# A nanobody against a bacterial NIPSNAP domain protein

The starting design is a 125-residue nanobody, modelled against a bacterial NIPSNAP domain-containing protein. Every structure and binding outcome here is a computational prediction, and none comes from an experiment.

Target sequence: MITQRRVFQAKIGQAVHVVAKMKEFQPLFEKHCGPTTRIYTDLFSGNTDRIVWEFDAESLGGLENIFWAAGQDEDYQKAYESWYESLKPLIEVATVELWNKEM

Starting nanobody, numbered sequentially rather than by an antibody scheme: QVQLVETGGGLVQTGGSLRLSCKASGRTSITLTMGWFRQAPGKERDFVAKISRSGDLITYADSVKGRFTISRDNASNMVYLLMNNLKPEDTAVYYCAALVLYLDEDSPPPRSFYWGQGTQVTVSS

In silico complex, binder last:
């Protein structure tokens, strides 16, 4: 089992708007890609105004299959691009992390 | 930006063989799943085969099982399609596709799925 985690650093004053955008994205991702997703905001995470979005996959191959299918789904790709353009001005940086989930 | 370049297409007689190659180049750090699609004139682009980065998950379209073999070389970012026992219905433009993981922060997540330009395969009777 693995977790893909995205960590967004919001611009100053924009954390609430990033959270709103991630809540907007969540049903789009779950409908077209399948996994249930999780959203966290920081309490004490080292930096303020960080937002985490993550989901689990059975394996690296399973993760690859999810995004392979998503890459060919034209409705998803159009909605994703529109959403991404609305997110970009709210964030300073975003990272992706892959973790082994041991439990 | 990632570029996918196919080679190895051409004209071959029924029952013949071809080997397609595809190289991913550009600012790619890691290719994940790679694969092949094909498009005959007037038809939709159809899945042919895919292979995971580790090589442990391979999928073929039913129409090519037992005749086509996909393989990859991760060190060179190459994927191959060995096509045996070719039939006229295999005539199409063959497209390489790749799922790519970007390692830099500039594109927090453009969709990472890329298409090649295509290579023509023509199978004569």
């Amino acid at each position: 089992m693995i977790t893909q985690r995205r960590v967004f650093q919001a611009k100053i004053g924009q954390a609430v708007h990033v959270v709103a955008k991630m809540k907007e994205f969540q049903p789009l991702f779950e409908k077209h890609c399948g996994p249930t997703t999780r959203i966290y905001t920081d309490l004490f995470s080292g930096n303020t105004d960080r937002i985490v979005w993550e989901f689990d996959a059975e394996s690296l191959g399973g993760l690859e299959n999810i995004f392979w299918a998503a890459g060919q789904d034209e409705d998803y790709q159009k909605a994703y691009e529109s959403w991404y353009e609305s997110l970009k001005p709210l964030i300073e940086v975003a990272t992706v992390e892959l973790w082994n989930k041991e439990m | 930006q990632v570029q996918l370049v196919e080679t190895g297409g051409g004209l071959v007689q029924t029952g013949g063989s071809l080997r397609l190659s595809c190289k991913a180049s550009g600012r790619t750090s890691i290719t994940l799943t790679m694969g092949w699609f094909r498009q005959a004139p007037g038809k939709e682009r159809d899945f042919v085969a895919k292979i995971s980065r580790s090589g442990d998950l391979i999928t073929y379209a039913d129409s090519v099982k037992g005749r086509f073999t996909i393989s990859r070389d991760n060190a060179s970012n190459m994927v191959y399609l060995l096509m045996n026992n070719l039939k006229p219905e295999d005539t199409a433009v063959y497209y390489c596709a790749a799922l790519v993981l970007y390692l830099d922060e500039d594109s927090p997540p453009p969709r990472s799925f890329y298409w090649g330009q295509g290579t023509q395969v023509t199978v004569s009777s």

The nanobody sits across a target helix and surrounds its W68 with T33 of CDR1, framework F37, K50 of CDR2, and A97 and F113 of CDR3. Binder T33 and the backbone of R53 hydrogen-bond to target E64, while binder K50 bonds to target N65. CDR3 also reaches the target's helical Y80 and Y84 and its strand residues V93 and A94.

Each design is compared with the parent sequence, the best predicted binder up to that point.

## The helix around target E64 and W68

T33F, in CDR1, is predicted to impair binding. The threonine hydrogen-bonds to target E64 and rests against W68, whereas the phenylalanine design has no reliable pose. Losing the hydroxyl and adding a bulky ring could both contribute.

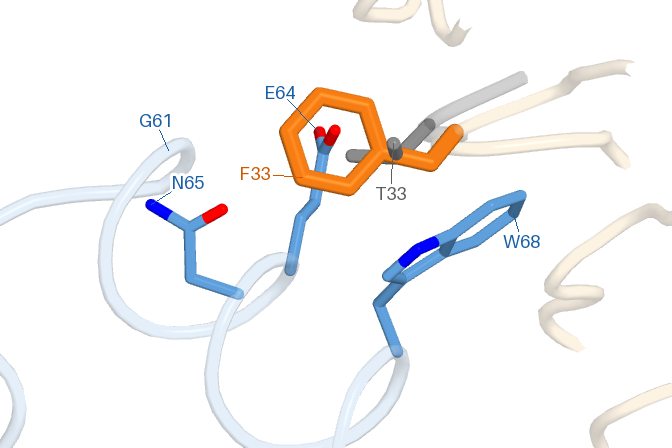
T33F near target G61, E64, N65 and W68, with the old side chain gray, the new one orange and target residues blue. Dashes in these pictures mark polar contacts in a single prediction; some don't hold up in repeat predictions, and the text doesn't count them.

R53K, in CDR2, leaves predicted affinity about level. Both residues bond to target E64 through the backbone, which may explain why exchanging one positive side chain for another matters little. Binder E105 also loses contact with target V93.

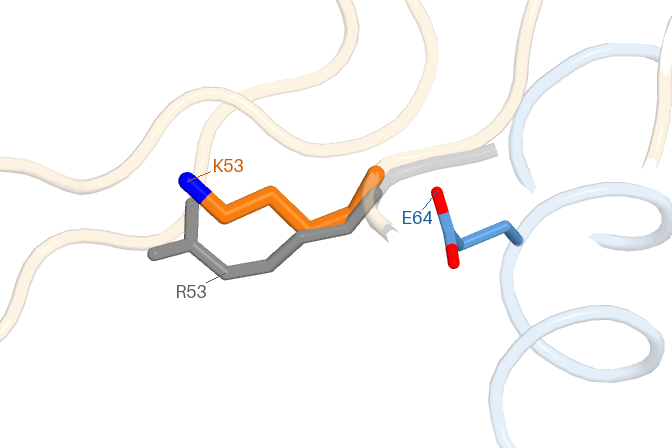
R53K beside target E64.

With G35K, in CDR1, predicted affinity falls sharply. The glycine only grazes target W68, and the model cannot place the lysine design with confidence. A long, charged side chain probably intrudes on space the tryptophan needs.

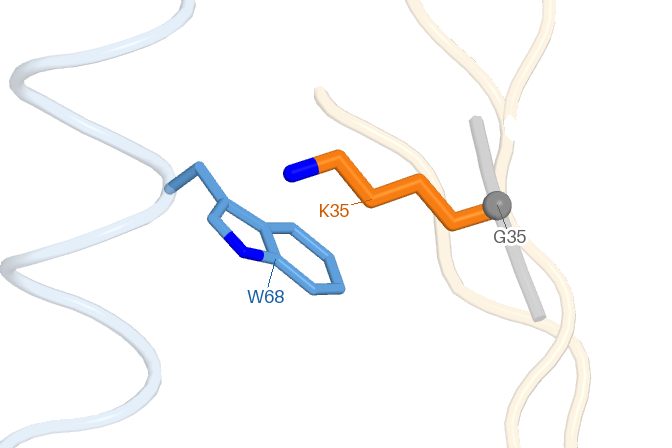
G35K beside target W68.

L57F, in CDR2, makes no appreciable difference to predicted binding. The leucine lies against target G61, but the phenylalanine finds no lasting partner, and binder E105 again leaves target V93. Neither contact appears essential.

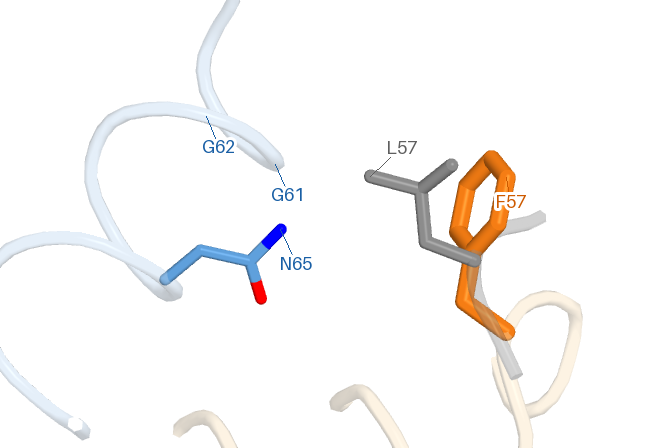
L57F near target G61, G62 and N65.

A97S, at the base of CDR3, is predicted to bind about as well as the parent sequence. Alanine sits against target W68, while serine only brushes it. A small polar group seems acceptable here, but is not carried forward.

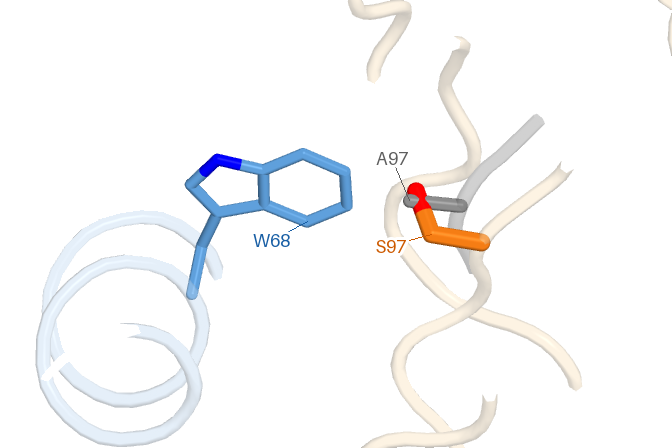
A97S beside target W68.

## The CDR3 loop and target Y84

P108A, in CDR3, has little effect on predicted affinity. Proline contacts target Y84 and A94; alanine gives up A94, stays against Y84 and adds a backbone hydrogen bond to it. The loop apparently manages without proline's rigidity.

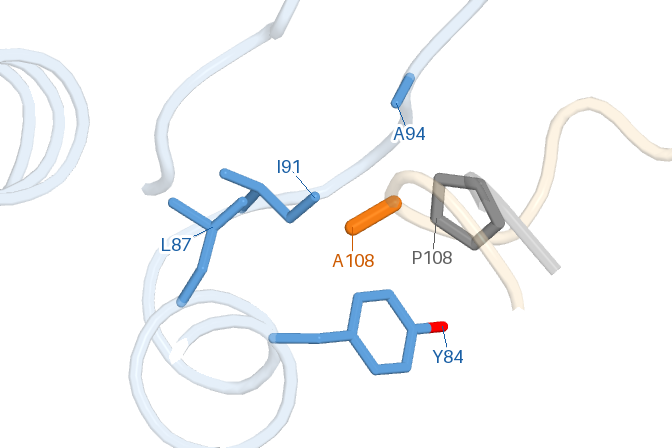
P108A near target Y84, L87, I91 and A94.

D106K, also in CDR3, is predicted to improve binding and enters the parent sequence. Neither residue holds a consistent contact with the target, and binder E105 loses V93, so the contacts do not explain the gain. One possibility is that reversing the charge suits nearby acidic groups.

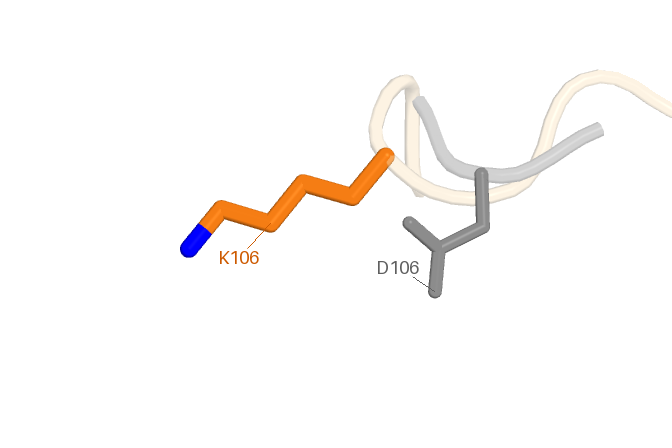
D106K, with no target residue close enough to be drawn.

P108L yields a design about as likely to bind as the new parent sequence, by the model. Leucine keeps the backbone bond that proline now makes to target Y84 and spreads across target R6, F8, Y84 and A94. This broader nonpolar contact brings no evident advantage, so proline stays.

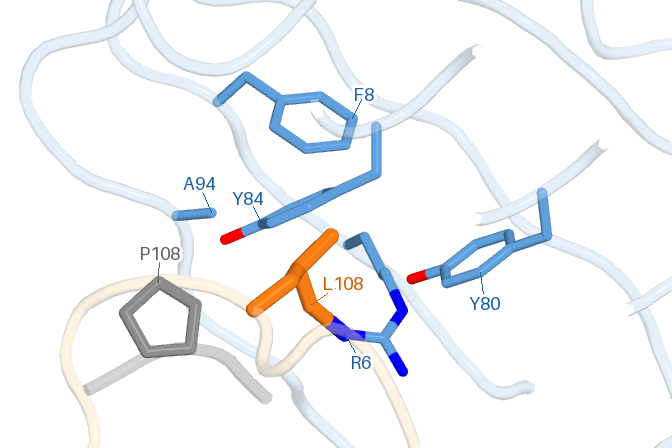
P108L among target R6, F8, Y80, Y84 and A94.

## CDR2 and the flanks of the site

Predicted affinity rises with R53Y, which joins D106K in the parent sequence. Tyrosine preserves the backbone bond to target E64 and settles against target L60, a hydrophobic side chain that neither arginine nor lysine engages. Covering it plausibly helps, although a new salt bridge between binder R111 and target E74 may contribute too.

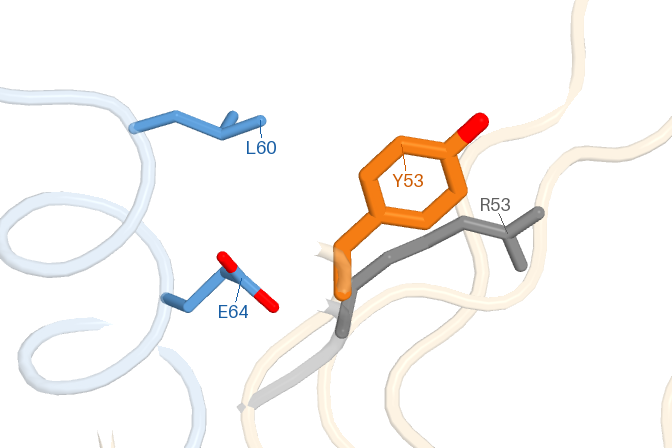
R53Y beside target L60 and E64.

Together, L57D in CDR2 and S112Y in CDR3 leave predicted binding essentially unchanged. The aspartate loses leucine's contact with target G61. Where serine had no regular partner, tyrosine hydrogen-bonds to target R6 and lies against R6 and Y80, but binder R111 loses its bridge to E74. Gains and losses may cancel, and neither substitution is kept.

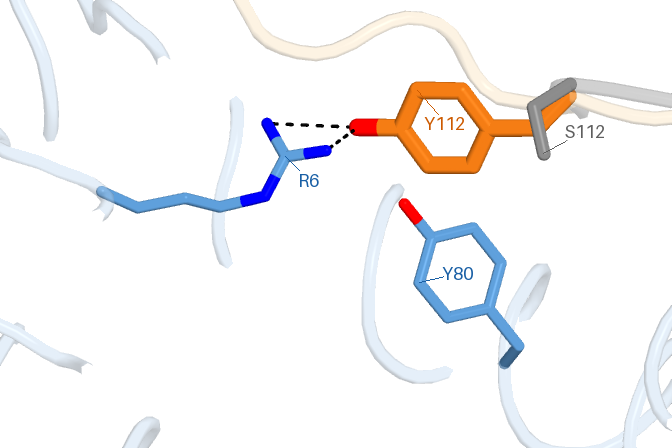
S112Y beside target R6 and Y80.

The design combining G35F in CDR1 with S107T in CDR3 is a far poorer predicted binder. The original glycine and serine lightly touch target W68 and Y84, respectively, and the new design has no dependable pose. Given the G35K result, crowding at position 35 is the likelier cause, though the pair does not isolate it.

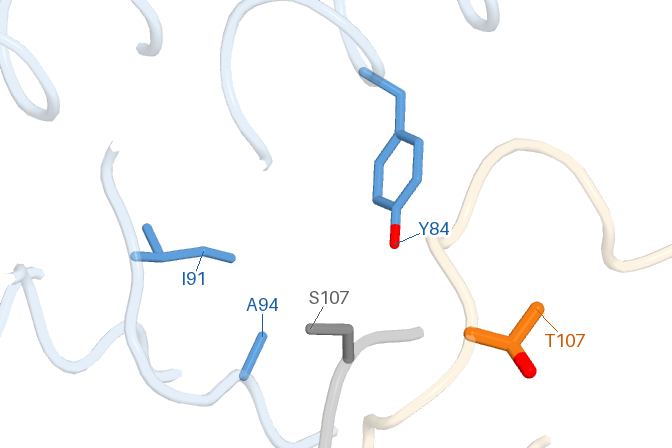
S107T near target Y84, I91 and A94, with the variant laid onto the earlier design's pose.

S52F in CDR2 with L101F in CDR3 is predicted to bind much worse. S52 only skims target E64, whereas F52 presses against G61, E64 and N65; F101 meets target V96 and L98, as leucine does. The binder loses L57's contact with G61 and R111's bridge to E74. The larger rings may shift the nanobody, but their effects cannot be separated.

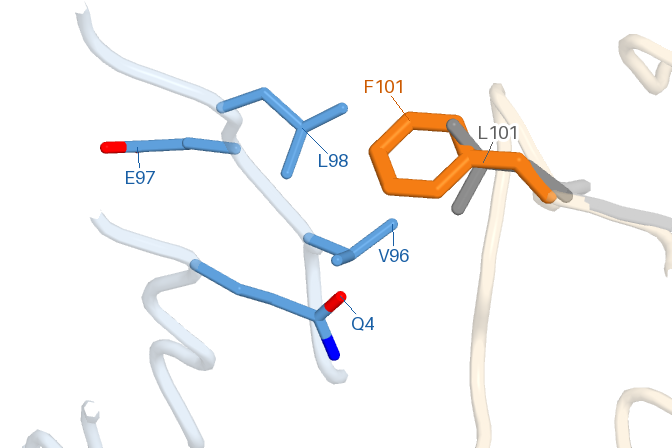
L101F near target Q4, V96, E97 and L98.

## CDR1 and its neighbours

Pairing L32W in CDR1 with S107D in CDR3 lowers predicted affinity. Tryptophan extends leucine's contact with target E64 to L63, F67 and L98, while position 107 trades a faint touch on target Y84 for one on K88. Binder L99 gains target W68, but Y53 leaves L60. That loss may outweigh the added packing, and either substitution could be responsible.

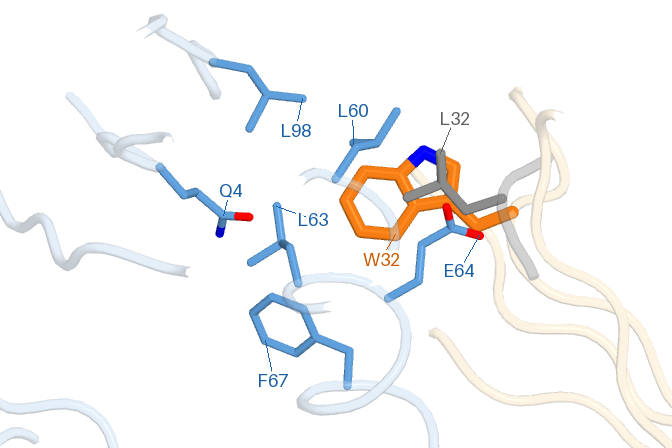
L32W among target Q4, L60, L63, E64, F67 and L98.

G35S makes the nanobody less likely to bind, by the model. Serine meets target W68 more fully than glycine, and framework F47 joins it against the ring. Since even this small side chain is unfavorable, and the lysine and phenylalanine designs fare worse still, the tryptophan probably needs the room glycine leaves.

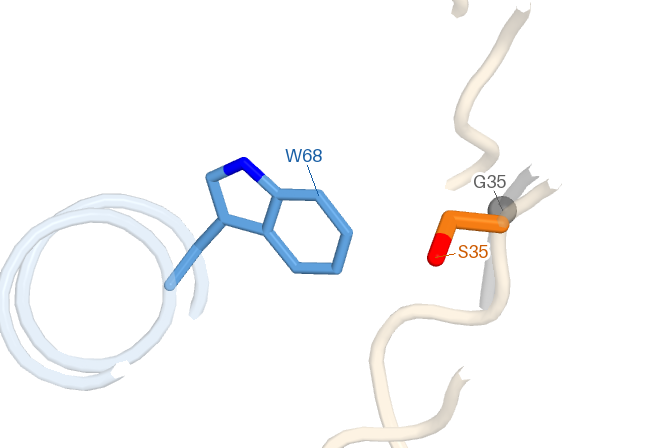
G35S beside target W68.

T31V in CDR1 with P108K in CDR3 gives a better predicted binder, and both pass into the parent sequence. Position 31 has no persistent target contact before or after. K108 exchanges proline's contacts with target Y84 and A94 for packing and a hydrogen bond with Y80, despite lying near the like charge of target R6.

The surrounding loop changes too. Binder L101 leaves target V96, L103 forms a backbone-to-backbone hydrogen bond with V96, and E105 lies against R6 and forms a salt bridge with it. A better fit to the target's strands may explain the gain, though neither substitution can be credited alone.

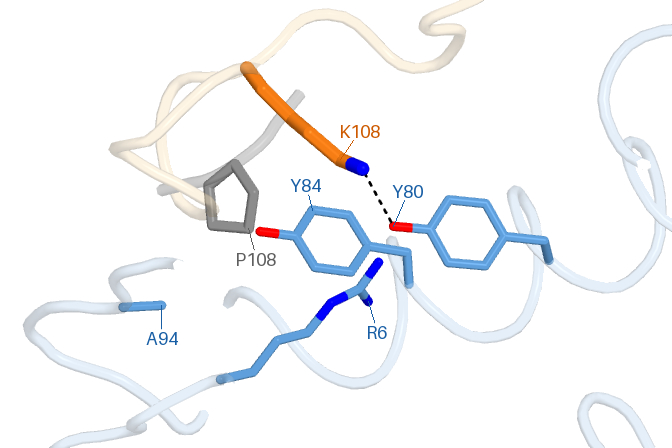
P108K near target R6, Y80, Y84 and A94.

## The base of CDR3

Y53A in CDR2 with L99I in CDR3 is predicted to impair binding severely. Alanine keeps the backbone bond to target E64 but loses L60, and isoleucine retains target F67 while trading E64 for W68. Binder E105 stops packing against R6, and K108 loses its bond to Y80. New contacts from binder F47, K106 and P110 evidently do not compensate. Uncovering L60 may matter, but so may isoleucine's different branching.

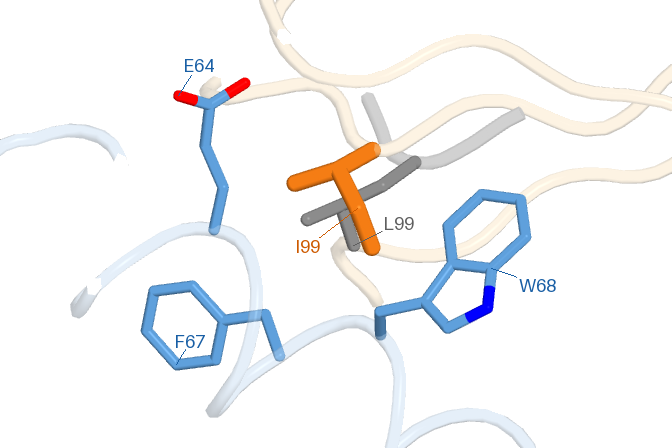
L99I beside target E64, F67 and W68.

A97M brings a steep fall in predicted affinity. Methionine contacts target W68, as alanine does, but framework F37 loses target Q72 and E105 no longer packs against R6 and A94. Binder F47, L101 and P110 gain contacts, suggesting a shifted pose. Since serine is tolerated here, size is the probable difficulty.

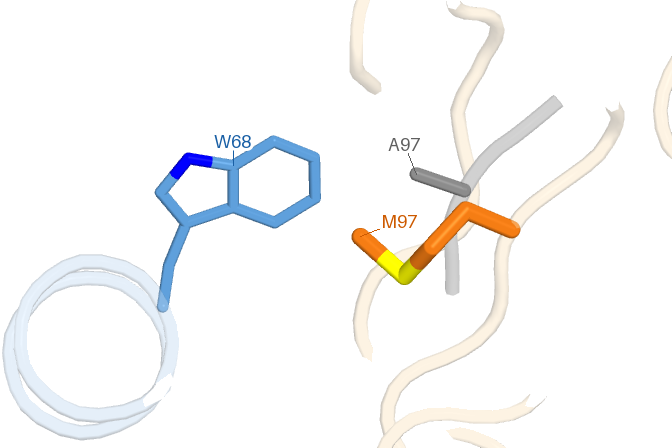
A97M beside target W68.

## CDR3 along the target's strands

With D104M, in CDR3, the design is predicted to bind neither better nor worse. Aspartate just reaches target A94, while methionine lies across V93 and T95. Binder E105 loses packing against R6 and A94, and K108 moves away from R6's like charge. These changes may offset one another, and aspartate is retained.

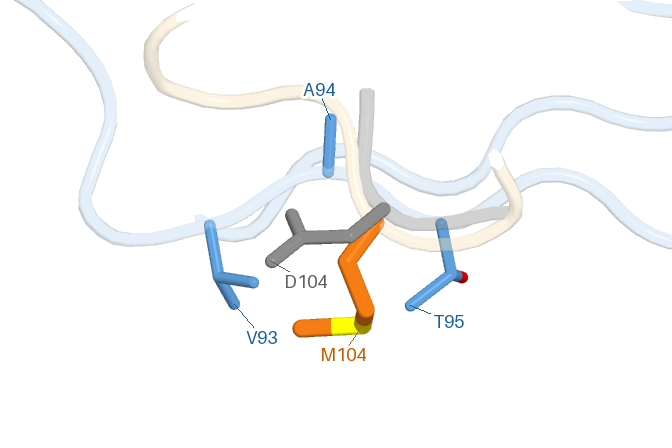
D104M beside target V93, A94 and T95.

E105N, the next position along, is far less likely to bind, by the model. Glutamate forms a salt bridge with target R6, lies against R6, A94 and V96, and bonds through its backbone to Y84 and to the backbone of A94. Asparagine, shorter and neutral, merely brushes Y84. Binder L103 and K106 lose their bonds to the backbone of target V96 and I91, while K108, P109 and P110 find other contacts. The glutamate appears to hold this stretch of loop in place.

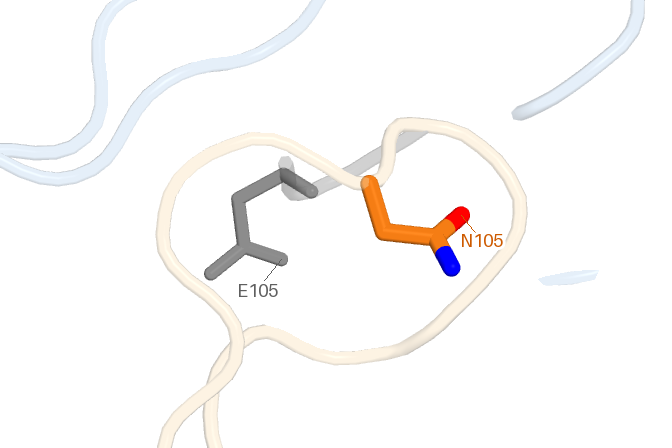
E105N with the old binder laid onto the new pose and no target residue close enough to be drawn.

## The interface as a whole

The best design carries T31V, R53Y, D106K and P108K. It is predicted to bind far better than the starting nanobody, with moderate confidence in the modelled interface.

Final sequence: QVQLVETGGGLVQTGGSLRLSCKASGRTSIVLTMGWFRQAPGKERDFVAKISYSGDLITYADSVKGRFTISRDNASNMVYLLMNNLKPEDTAVYYCAALVLYLDEKSKPPRSFYWGQGTQVTVSS

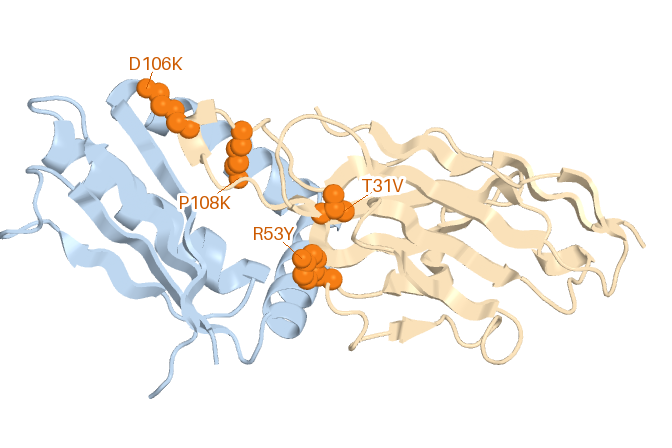
The final complex, with the target pale blue, the binder pale orange and side chains that differ from the start as orange spheres.

The predictions favor a close enclosure of target W68 by binder T33, F37, K50, A97 and F113. It needs glycine at position 35 and a small residue, alanine or serine, at 97. Along the same helix, the model prefers threonine at binder position 33, bonding to target E64, and tyrosine at 53, covering target L60.

On the target's strands, the predictions favor glutamate at binder position 105, paired with target R6, along with backbone bonds to A94 and V96. Lysine is preferred at binder position 106, which in the final design reaches target Y84, I91 and E92. Lysine at 108, bonding to target Y80, is favored in combination with V31. Binder R111 adds salt bridges to target E74 and E81, although it is never itself substituted.

Binder positions 57 and 104 tolerate the changes tried. What the predictions warn against is bulk at binder positions 33, 35 and 97, loss of the glutamate at 105 and, less certainly, large rings at 32, 52 or 101. On this target, added contact often fails to raise predicted affinity, especially when existing contacts are lost along the way.